Biochemist: The target is a fungal cytochrome b5 heme-binding domain-containing protein: MGKTFSAAEVNKHKSAESAWTIVDGGVYDVTEFLEDHPGGKKILLNSCGKDSSDSFWKFHSKKILTKTAAKMLIGSVEGQAKL

The starting antibody Fv, numbered sequentially along each chain, is: VH: EVQLQQSGAELVRPGASVKLSCTASGFSITYEFMHWVKQRPEQGLEWIGRIYPESGITRYAPKFQDKATITADTSSNTAYLQLSSLTSEDTAVYYCTRLNLPLGRAFDYWGQGTTLTVSS VL: DIQMTQTTSSLSASLGDRVTISCRASQDISNFLNWYQQKPDGTVKLLIYYTSSLQSGVPSRFSGSGSGTDYSLTISNLEQEDIATYFCQQSYSTLTTFGGGTKLEIK

A model of the two together, with the target as the first chain:
Amino acid sequence: MGKTFSAAEVNKHKSAESAWTIVDGGVYDVTEFLEDHPGGKKILLNSCGKDSSDSFWKFHSKKILTKTAAKMLIGSVEGQAKL
Amino acid sequence: EVQLQQSGAELVRPGASVKLSCTASGFSITYEFMHWVKQRPEQGLEWIGRIYPESGITRYAPKFQDKATITADTSSNTAYLQLSSLTSEDTAVYYCTRLNLPLGRAFDYWGQGTTLTVSS
Amino acid sequence: DIQMTQTTSSLSASLGDRVTISCRASQDISNFLNWYQQKPDGTVKLLIYYTSSLQSGVPSRFSGSGSGTDYSLTISNLEQEDIATYFCQQSYSTLTTFGGGTKLEIK
Repeated sequence: MGKTFSAAEVNKHKSAESAWTIVDGGVYDVTEFLEDHPGGKKILLNSCGKDSSDSFWKFHSKKILTKTAAKMLIGSVEGQAKL
Repeated sequence: EVQLQQSGAELVRPGASVKLSCTASGFSITYEFMHWVKQRPEQGLEWIGRIYPESGITRYAPKFQDKATITADTSSNTAYLQLSSLTSEDTAVYYCTRLNLPLGRAFDYWGQGTTLTVSS
Repeated sequence: DIQMTQTTSSLSASLGDRVTISCRASQDISNFLNWYQQKPDGTVKLLIYYTSSLQSGVPSRFSGSGSGTDYSLTISNLEQEDIATYFCQQSYSTLTTFGGGTKLEIK
């Protein structure tokens, strides 16, 4: 079941030891995937701790989100912008 | 139905090598983090390492870095653990398991275990 | 390395009892604490993930709680099938570690 995380909590996870990113309100734990990312570790890590939706869709298909990235989905962001 | 079927028990002599296998059914290992865990008799569980089969990239716990080699064959949907220079300390049950990141980064499915006995 | 400690190595209880198994981490693990059941035949399954979330197919008499460094697994209304060894695991670090286990027996 999904858990919700604050944007502030996600912002703590932007290092090689713990790396999370937000895509379309989903929180993805990419820590284990950093070394395996085809676009490179540095690029993926630079997208962590924050919302990377725009960058994600610039380079990835919906199939990547639903197939590969779905296995890294740990929850959703709470307090999301739609105020 | 998800299953991890491990190879049978092994009895080996010190100094030899052994290669244990773990075949998945009900899912493809290609995009899964496949892990190995050691359990000595009457003891806890120790993480050995993992492979991401699509990239072939591995990571090991420091104490197993010179002992273990993890590989995968996506065409047979099988992960392997090779142990070298066997000693009595390698006598244990070895489990393969799958990482499920959405489930608290937990191991959601486990193989039945393979008993390795190293006997002089 | 993050050390996980289960100070009780074995525990005896009666059918219908409520038992609590403790697990302590050497540092804050931010609720990345999972529980596993190992049956006498060696079969291992996930019970509880992320401190308190119940894995699919696990009876509701199992529950988890805790935070920071201190965590526990509770089994209410103990049944014969609950004879097993219970392990905690921290998944905060990619160098994941397990507690030493607590063997539960029914007297």

Structural biologist: Every structure and effect here comes from a computed model of the interface, and none is measured.

Biochemist: What does light T94->I do, in CDR-L3?

Structural biologist: It is predicted to be deleterious. Light T94 rests against E32 on a target helix, and with isoleucine the complex cannot be placed reliably. Trading a hydroxyl for more hydrocarbon may suit that acidic neighbor poorly.

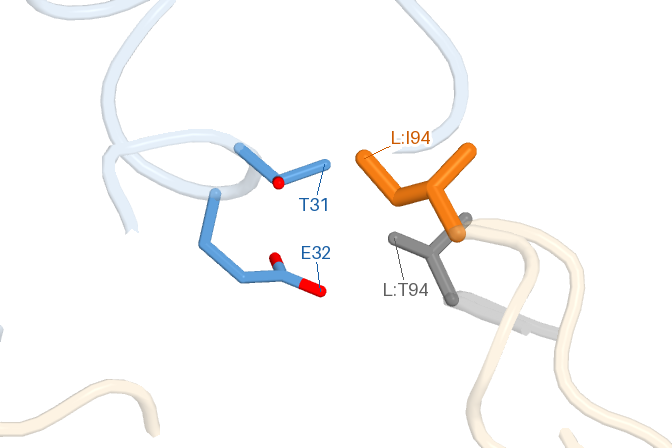
Light T94->I near target T31 and E32, with the old side chain gray, the new one orange and target residues blue. Here and below, any dashes link polar atoms that lie close in one sampled model; the text counts only contacts that most of the models share.

Biochemist: And heavy R50->T, in CDR-H2?

Structural biologist: The prediction is deleterious. Heavy R50 forms salt bridges with target E32 and D36 and hydrogen bonds to the backbone of that E32. Threonine has neither the reach nor the charge, which probably explains why no dependable pose emerges.

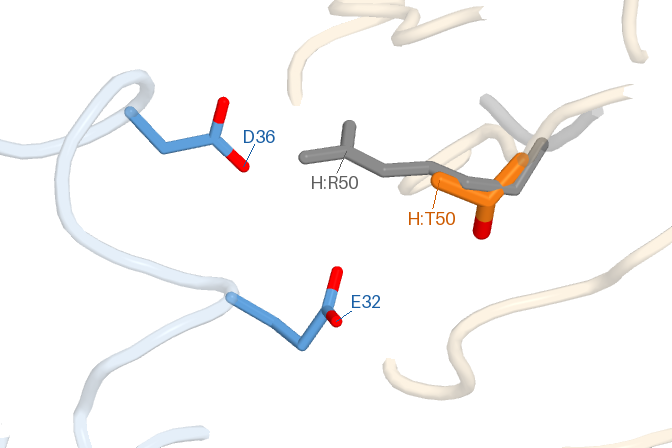
Heavy R50->T beside target E32 and D36.

Biochemist: What about light S30->D + light T94->I?

Structural biologist: Together they are predicted to be deleterious, and the pose is uncertain. Light S30, in CDR-L1, has no consistent target contact, while light T94 lies against target E32. The isoleucine is already unfavorable alone, so we learn only that the aspartate does not rescue it.

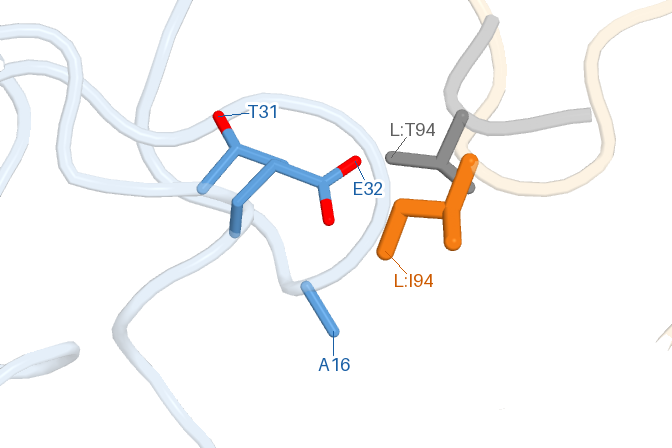
Light T94->I with target A16, T31 and E32.

Biochemist: How does heavy Y31->L fare, in CDR-H1?

Structural biologist: This replacement is predicted to be beneficial and becomes the parent. The tyrosine's contact is a backbone hydrogen bond to target K71, whereas leucine packs against that helical lysine. A lysine's long stem is hydrocarbon, so an aliphatic partner plausibly fits well there.

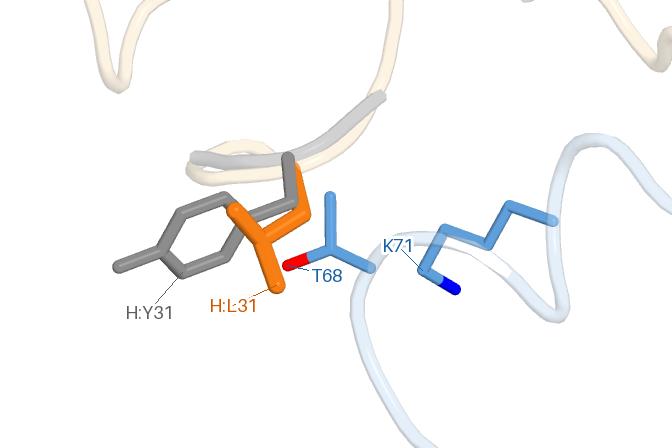
Heavy Y31->L near target T68 and K71.

Biochemist: And next door, heavy E32->Y?

Structural biologist: Strongly deleterious, by prediction. Heavy E32 lies along target K71 and makes a salt bridge with it. Tyrosine gives up the negative charge and adds a bulky ring, and the model no longer settles on a pose.

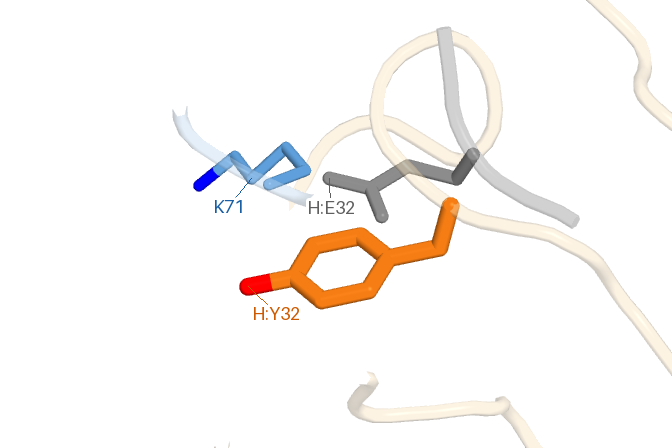
Heavy E32->Y beside target K71.

Biochemist: What happens with heavy S55->G, in CDR-H2?

Structural biologist: The predicted effect is strongly deleterious. The serine hydrogen bonds to target D36, and without it the docking becomes unreliable. Glycine has no hydroxyl to offer the carboxylate, and it may also loosen the loop.

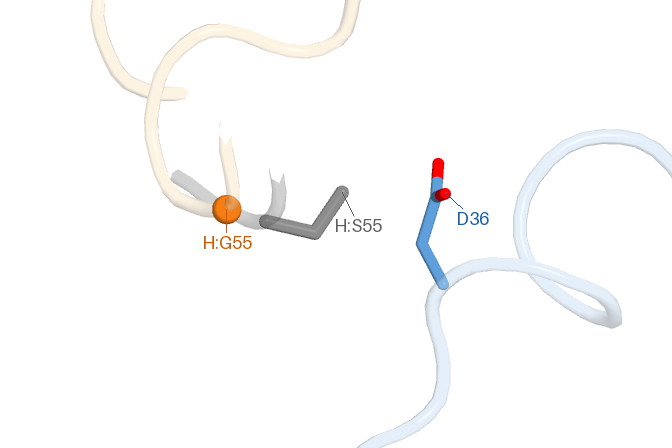
Heavy S55->G beside target D36.

Biochemist: What about heavy F33->E, in CDR-H1?

Structural biologist: That is predicted to be highly deleterious. The heavy F33 ring sits against target E32 and F33, and the variant has no trustworthy pose. Glutamate likely both sacrifices that packing and brings a negative charge up to an acidic helix.

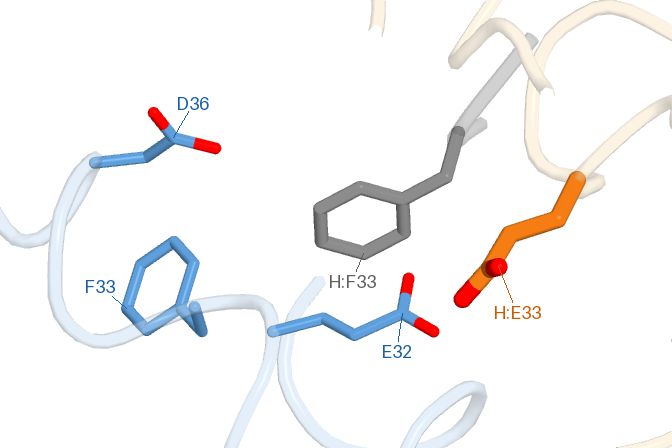
Heavy F33->E with target E32, F33 and D36.

Biochemist: And heavy I57->L, in CDR-H2?

Structural biologist: It comes out deleterious in the prediction. Both side chains pack against target D36, so the contacts do not explain the difference. Isoleucine's branch close to the backbone may fit the loop better.

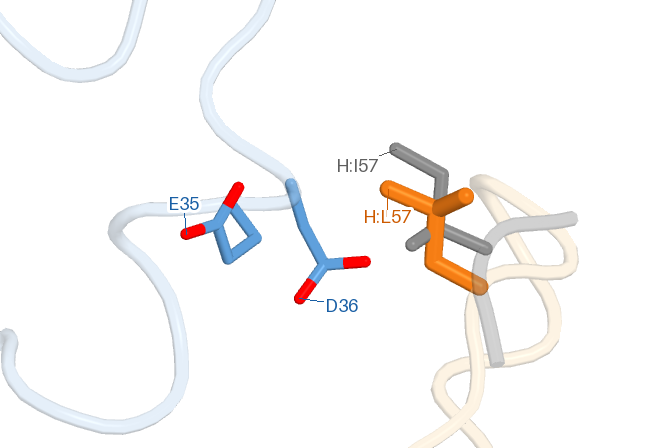
Heavy I57->L near target E35 and D36.

Biochemist: How about heavy Y52->L + heavy L99->I?

Structural biologist: The pair is predicted to be strongly deleterious. In the parent, heavy Y52 in CDR-H2 covers target F33 and D36, and heavy L99 in CDR-H3 meets target E32. The variant cannot be docked with confidence. Losing the broad ring or shifting the aliphatic branch could each spoil the fit, and I cannot separate them.

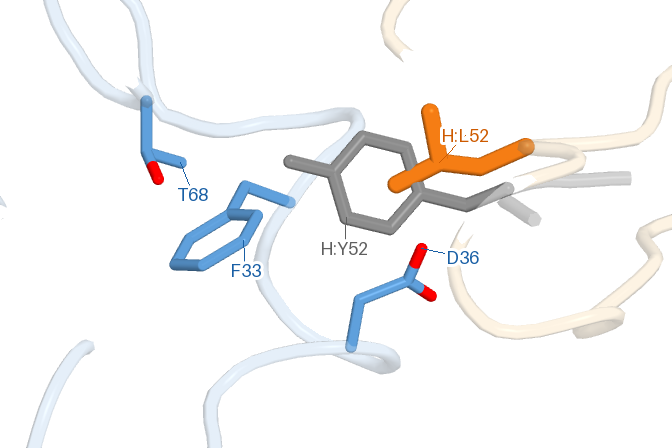
Heavy Y52->L with target F33, D36 and T68.

Biochemist: What does heavy R105->Y do, in CDR-H3?

Structural biologist: A large deleterious effect is predicted. The arginine hydrogen bonds to S18 in a target loop and forms a salt bridge with D29 on a target strand. Tyrosine can donate a hydrogen bond but cannot pair charges, which may be why the pose becomes uncertain.

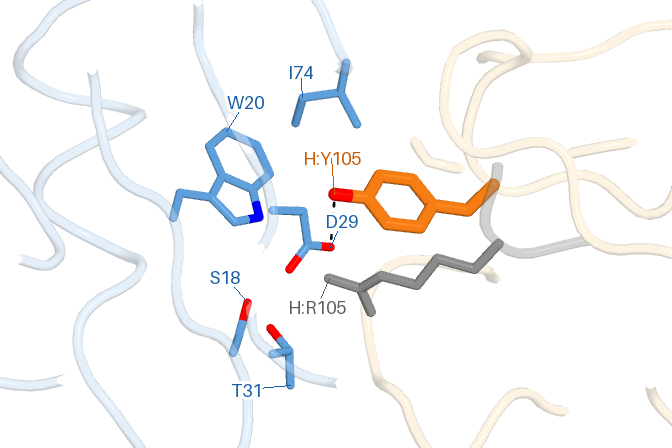
Heavy R105->Y among target S18, W20, D29, T31 and I74.

Biochemist: And light Y50->Q, in CDR-L2?

Structural biologist: It is predicted to be beneficial, so it joins heavy L31 in the parent. The tyrosine packs against target K3, while glutamine only grazes it, and heavy L101 also loses a contact with target E32. Those losses do not account for a gain, but they suggest the ring against target K3 is dispensable.

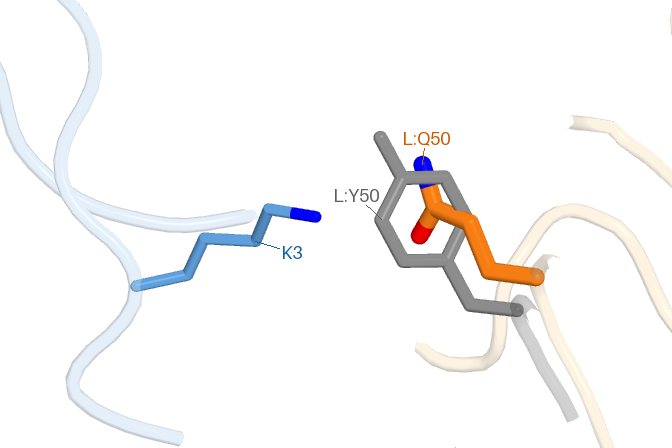
Light Y50->Q near target K3.

Biochemist: Back in CDR-H1, what about heavy L31->R?

Structural biologist: Here the prediction is deleterious. In the current parent, the leucine nestles against target K67 and K71. Arginine puts its positive charge close to target K67, and repulsion probably outweighs the contact that light T94 makes with target E32 in this variant.

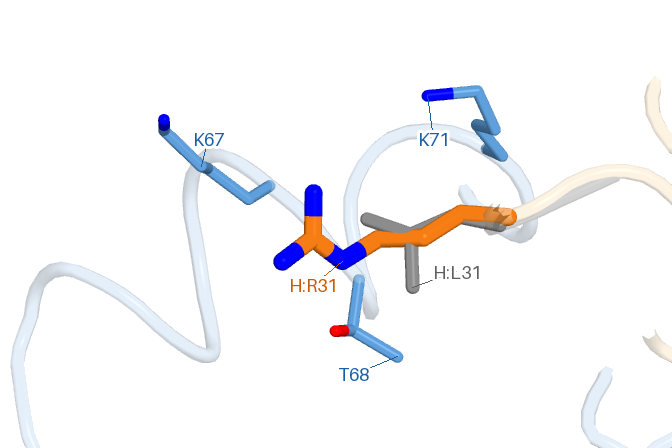
Heavy L31->R with target K67, T68 and K71.

Biochemist: How does heavy R105->T fare?

Structural biologist: It is predicted to be severely deleterious, with no reliable pose. Threonine is short and neutral, ill suited to replacing the arginine's links to target S18 and D29. Since tyrosine also fares badly, a long, positive side chain seems to matter more than bulk or polarity alone.

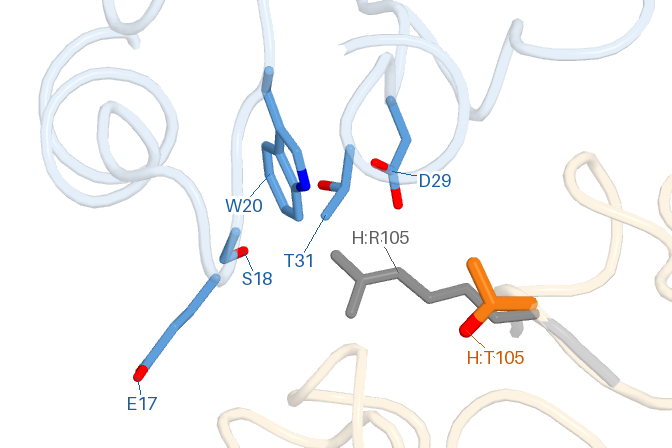
Heavy R105->T among target E17, S18, W20, D29 and T31.

Biochemist: And heavy R50->Y?

Structural biologist: The model predicts a strongly deleterious change and cannot place the complex convincingly. Tyrosine reaches farther than threonine, but neither can reproduce the arginine's salt bridges to target E32 and D36. That points to a need for positive charge against this helix.

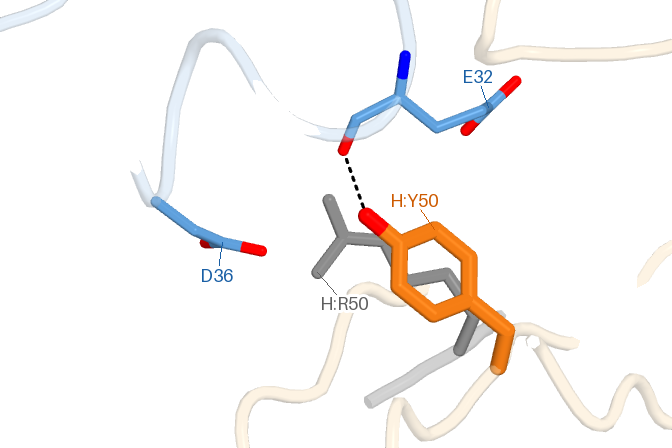
Heavy R50->Y beside target E32 and D36.

Biochemist: What happens with heavy L31->E?

Structural biologist: It is predicted to be strongly deleterious. Leucine's packing against target K67 and K71 gives way to packing and a hydrogen bond with target T68, plus a backbone hydrogen bond to target K71. Elsewhere, heavy L101 gains contact with target E32, and heavy R50 loses its salt bridge to that residue. These shifts do not clearly explain so large a drop. Still, the glutamate forms no salt bridge with either lysine, and both charges do worse than leucine, so the site seems to prefer nonpolar packing.

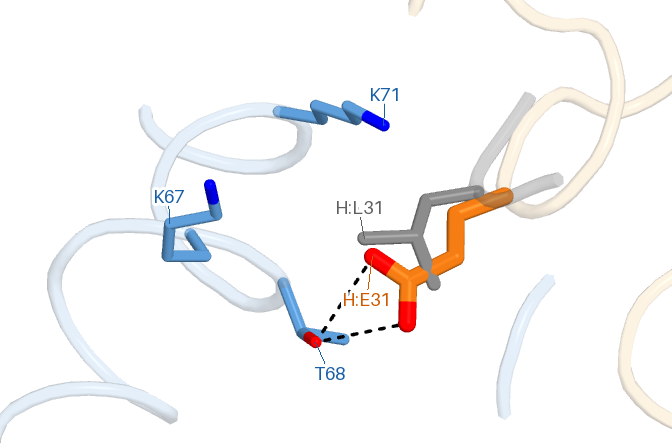
Heavy L31->E with target K67, T68 and K71.

Biochemist: What about heavy L99->Y?

Structural biologist: The predicted outcome is highly deleterious. The leucine fits against target E32, and tyrosine leaves the pose unresolved. Several binder side chains gather around that glutamate, so there may be no room for a ring.

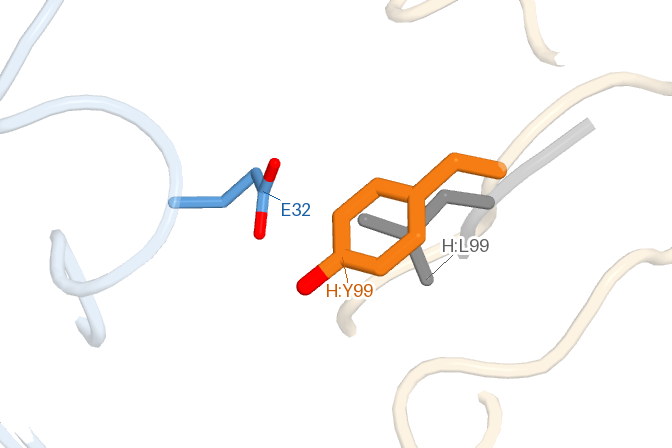
Heavy L99->Y beside target E32.

Biochemist: And heavy E32->L?

Structural biologist: Strongly deleterious, the prediction says, and the docking is uncertain. Leucine could in principle pack along target K71 as the glutamate does, but it cannot form the salt bridge. Taken with the tyrosine variant, this suggests the negative charge is what counts.

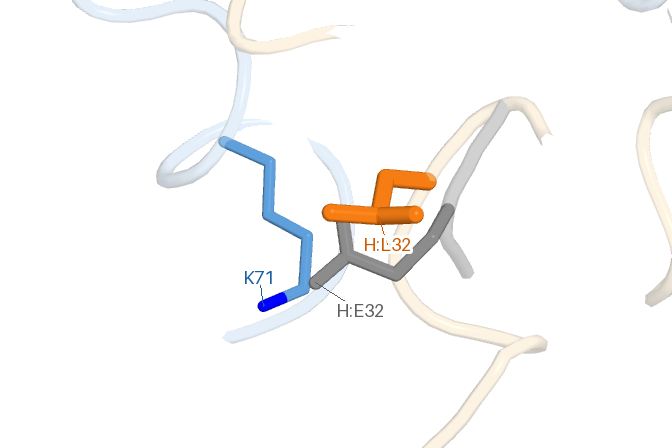
Heavy E32->L near target K71, with the variant laid onto the parent's pose.

Biochemist: What do heavy E32->D + heavy L101->I do?

Structural biologist: Together they are predicted to be strongly beneficial, and both are kept. In CDR-H1, aspartate preserves the packing and salt bridge with target K71. In CDR-H3, leucine's contact is with target M72, while isoleucine spreads across target D29, E32 and M72. Light T94 regains contact with target E32, though heavy R50 loses its salt bridge to that residue and heavy R105 its hydrogen bond to target S18. Broader packing with the charge pair intact may explain the gain, but neither replacement appears alone, so neither can take the credit.

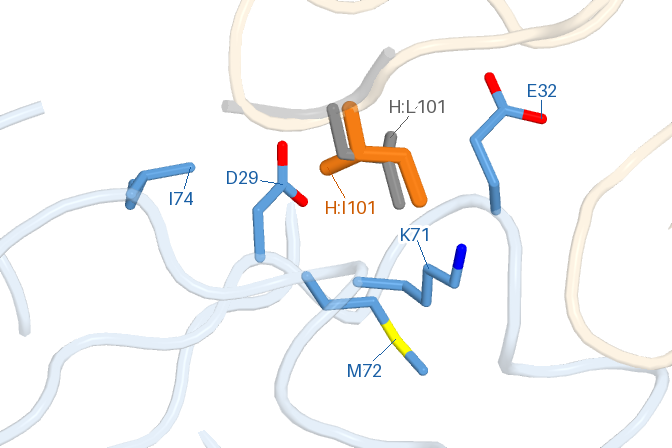
Heavy L101->I among target D29, E32, K71, M72 and I74.

Biochemist: Which design is best overall?

Structural biologist: The one carrying heavy Y31->L + heavy E32->D + heavy L101->I + light Y50->Q. It is predicted to be far better than the start, with a confidently modelled interface.

Its sequence is: VH: EVQLQQSGAELVRPGASVKLSCTASGFSITLDFMHWVKQRPEQGLEWIGRIYPESGITRYAPKFQDKATITADTSSNTAYLQLSSLTSEDTAVYYCTRLNIPLGRAFDYWGQGTTLTVSS VL: DIQMTQTTSSLSASLGDRVTISCRASQDISNFLNWYQQKPDGTVKLLIYQTSSLQSGVPSRFSGSGSGTDYSLTISNLEQEDIATYFCQQSYSTLTTFGGGTKLEIK

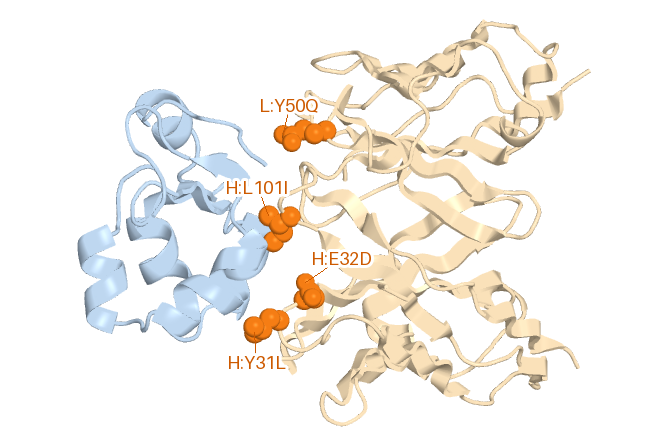
The whole final complex, with the target pale blue, the binder pale orange and side chains that differ from the start as orange spheres.

Biochemist: So what does this target want from a binder?

Structural biologist: The predictions favor an interface carried mostly by the heavy chain, with charges matched at particular sites. On the acidic side, they favor heavy R50, which in the final design pairs with target D36 and hydrogen bonds to the backbone of target E32. Heavy R105 pairs with target D29 and now hydrogen bonds to target T31, and heavy S55 offers a small hydrogen-bonding side chain to target D36. On the basic side, target K71 calls for a carboxylate at heavy 32, while neighboring heavy 31 does best with leucine against target K67.

Around these polar contacts, the favored packing comes from the ring of heavy F33 and from aliphatic heavy I57 and L99. Heavy Y52, I101 and P102 also pack against the target, though their separate contributions are unresolved. On the light chain, threonine is preferred to isoleucine at 94, and glutamine to tyrosine at 50.

The predictions argue against neutralizing either arginine or the acid at heavy 32, putting a charge at heavy 31, or using glutamate at heavy 33, glycine at heavy 55 or a bulky ring at heavy 99. Even a shifted methyl branch can matter, as heavy 57 shows, so side-chain shape deserves as much care as charge.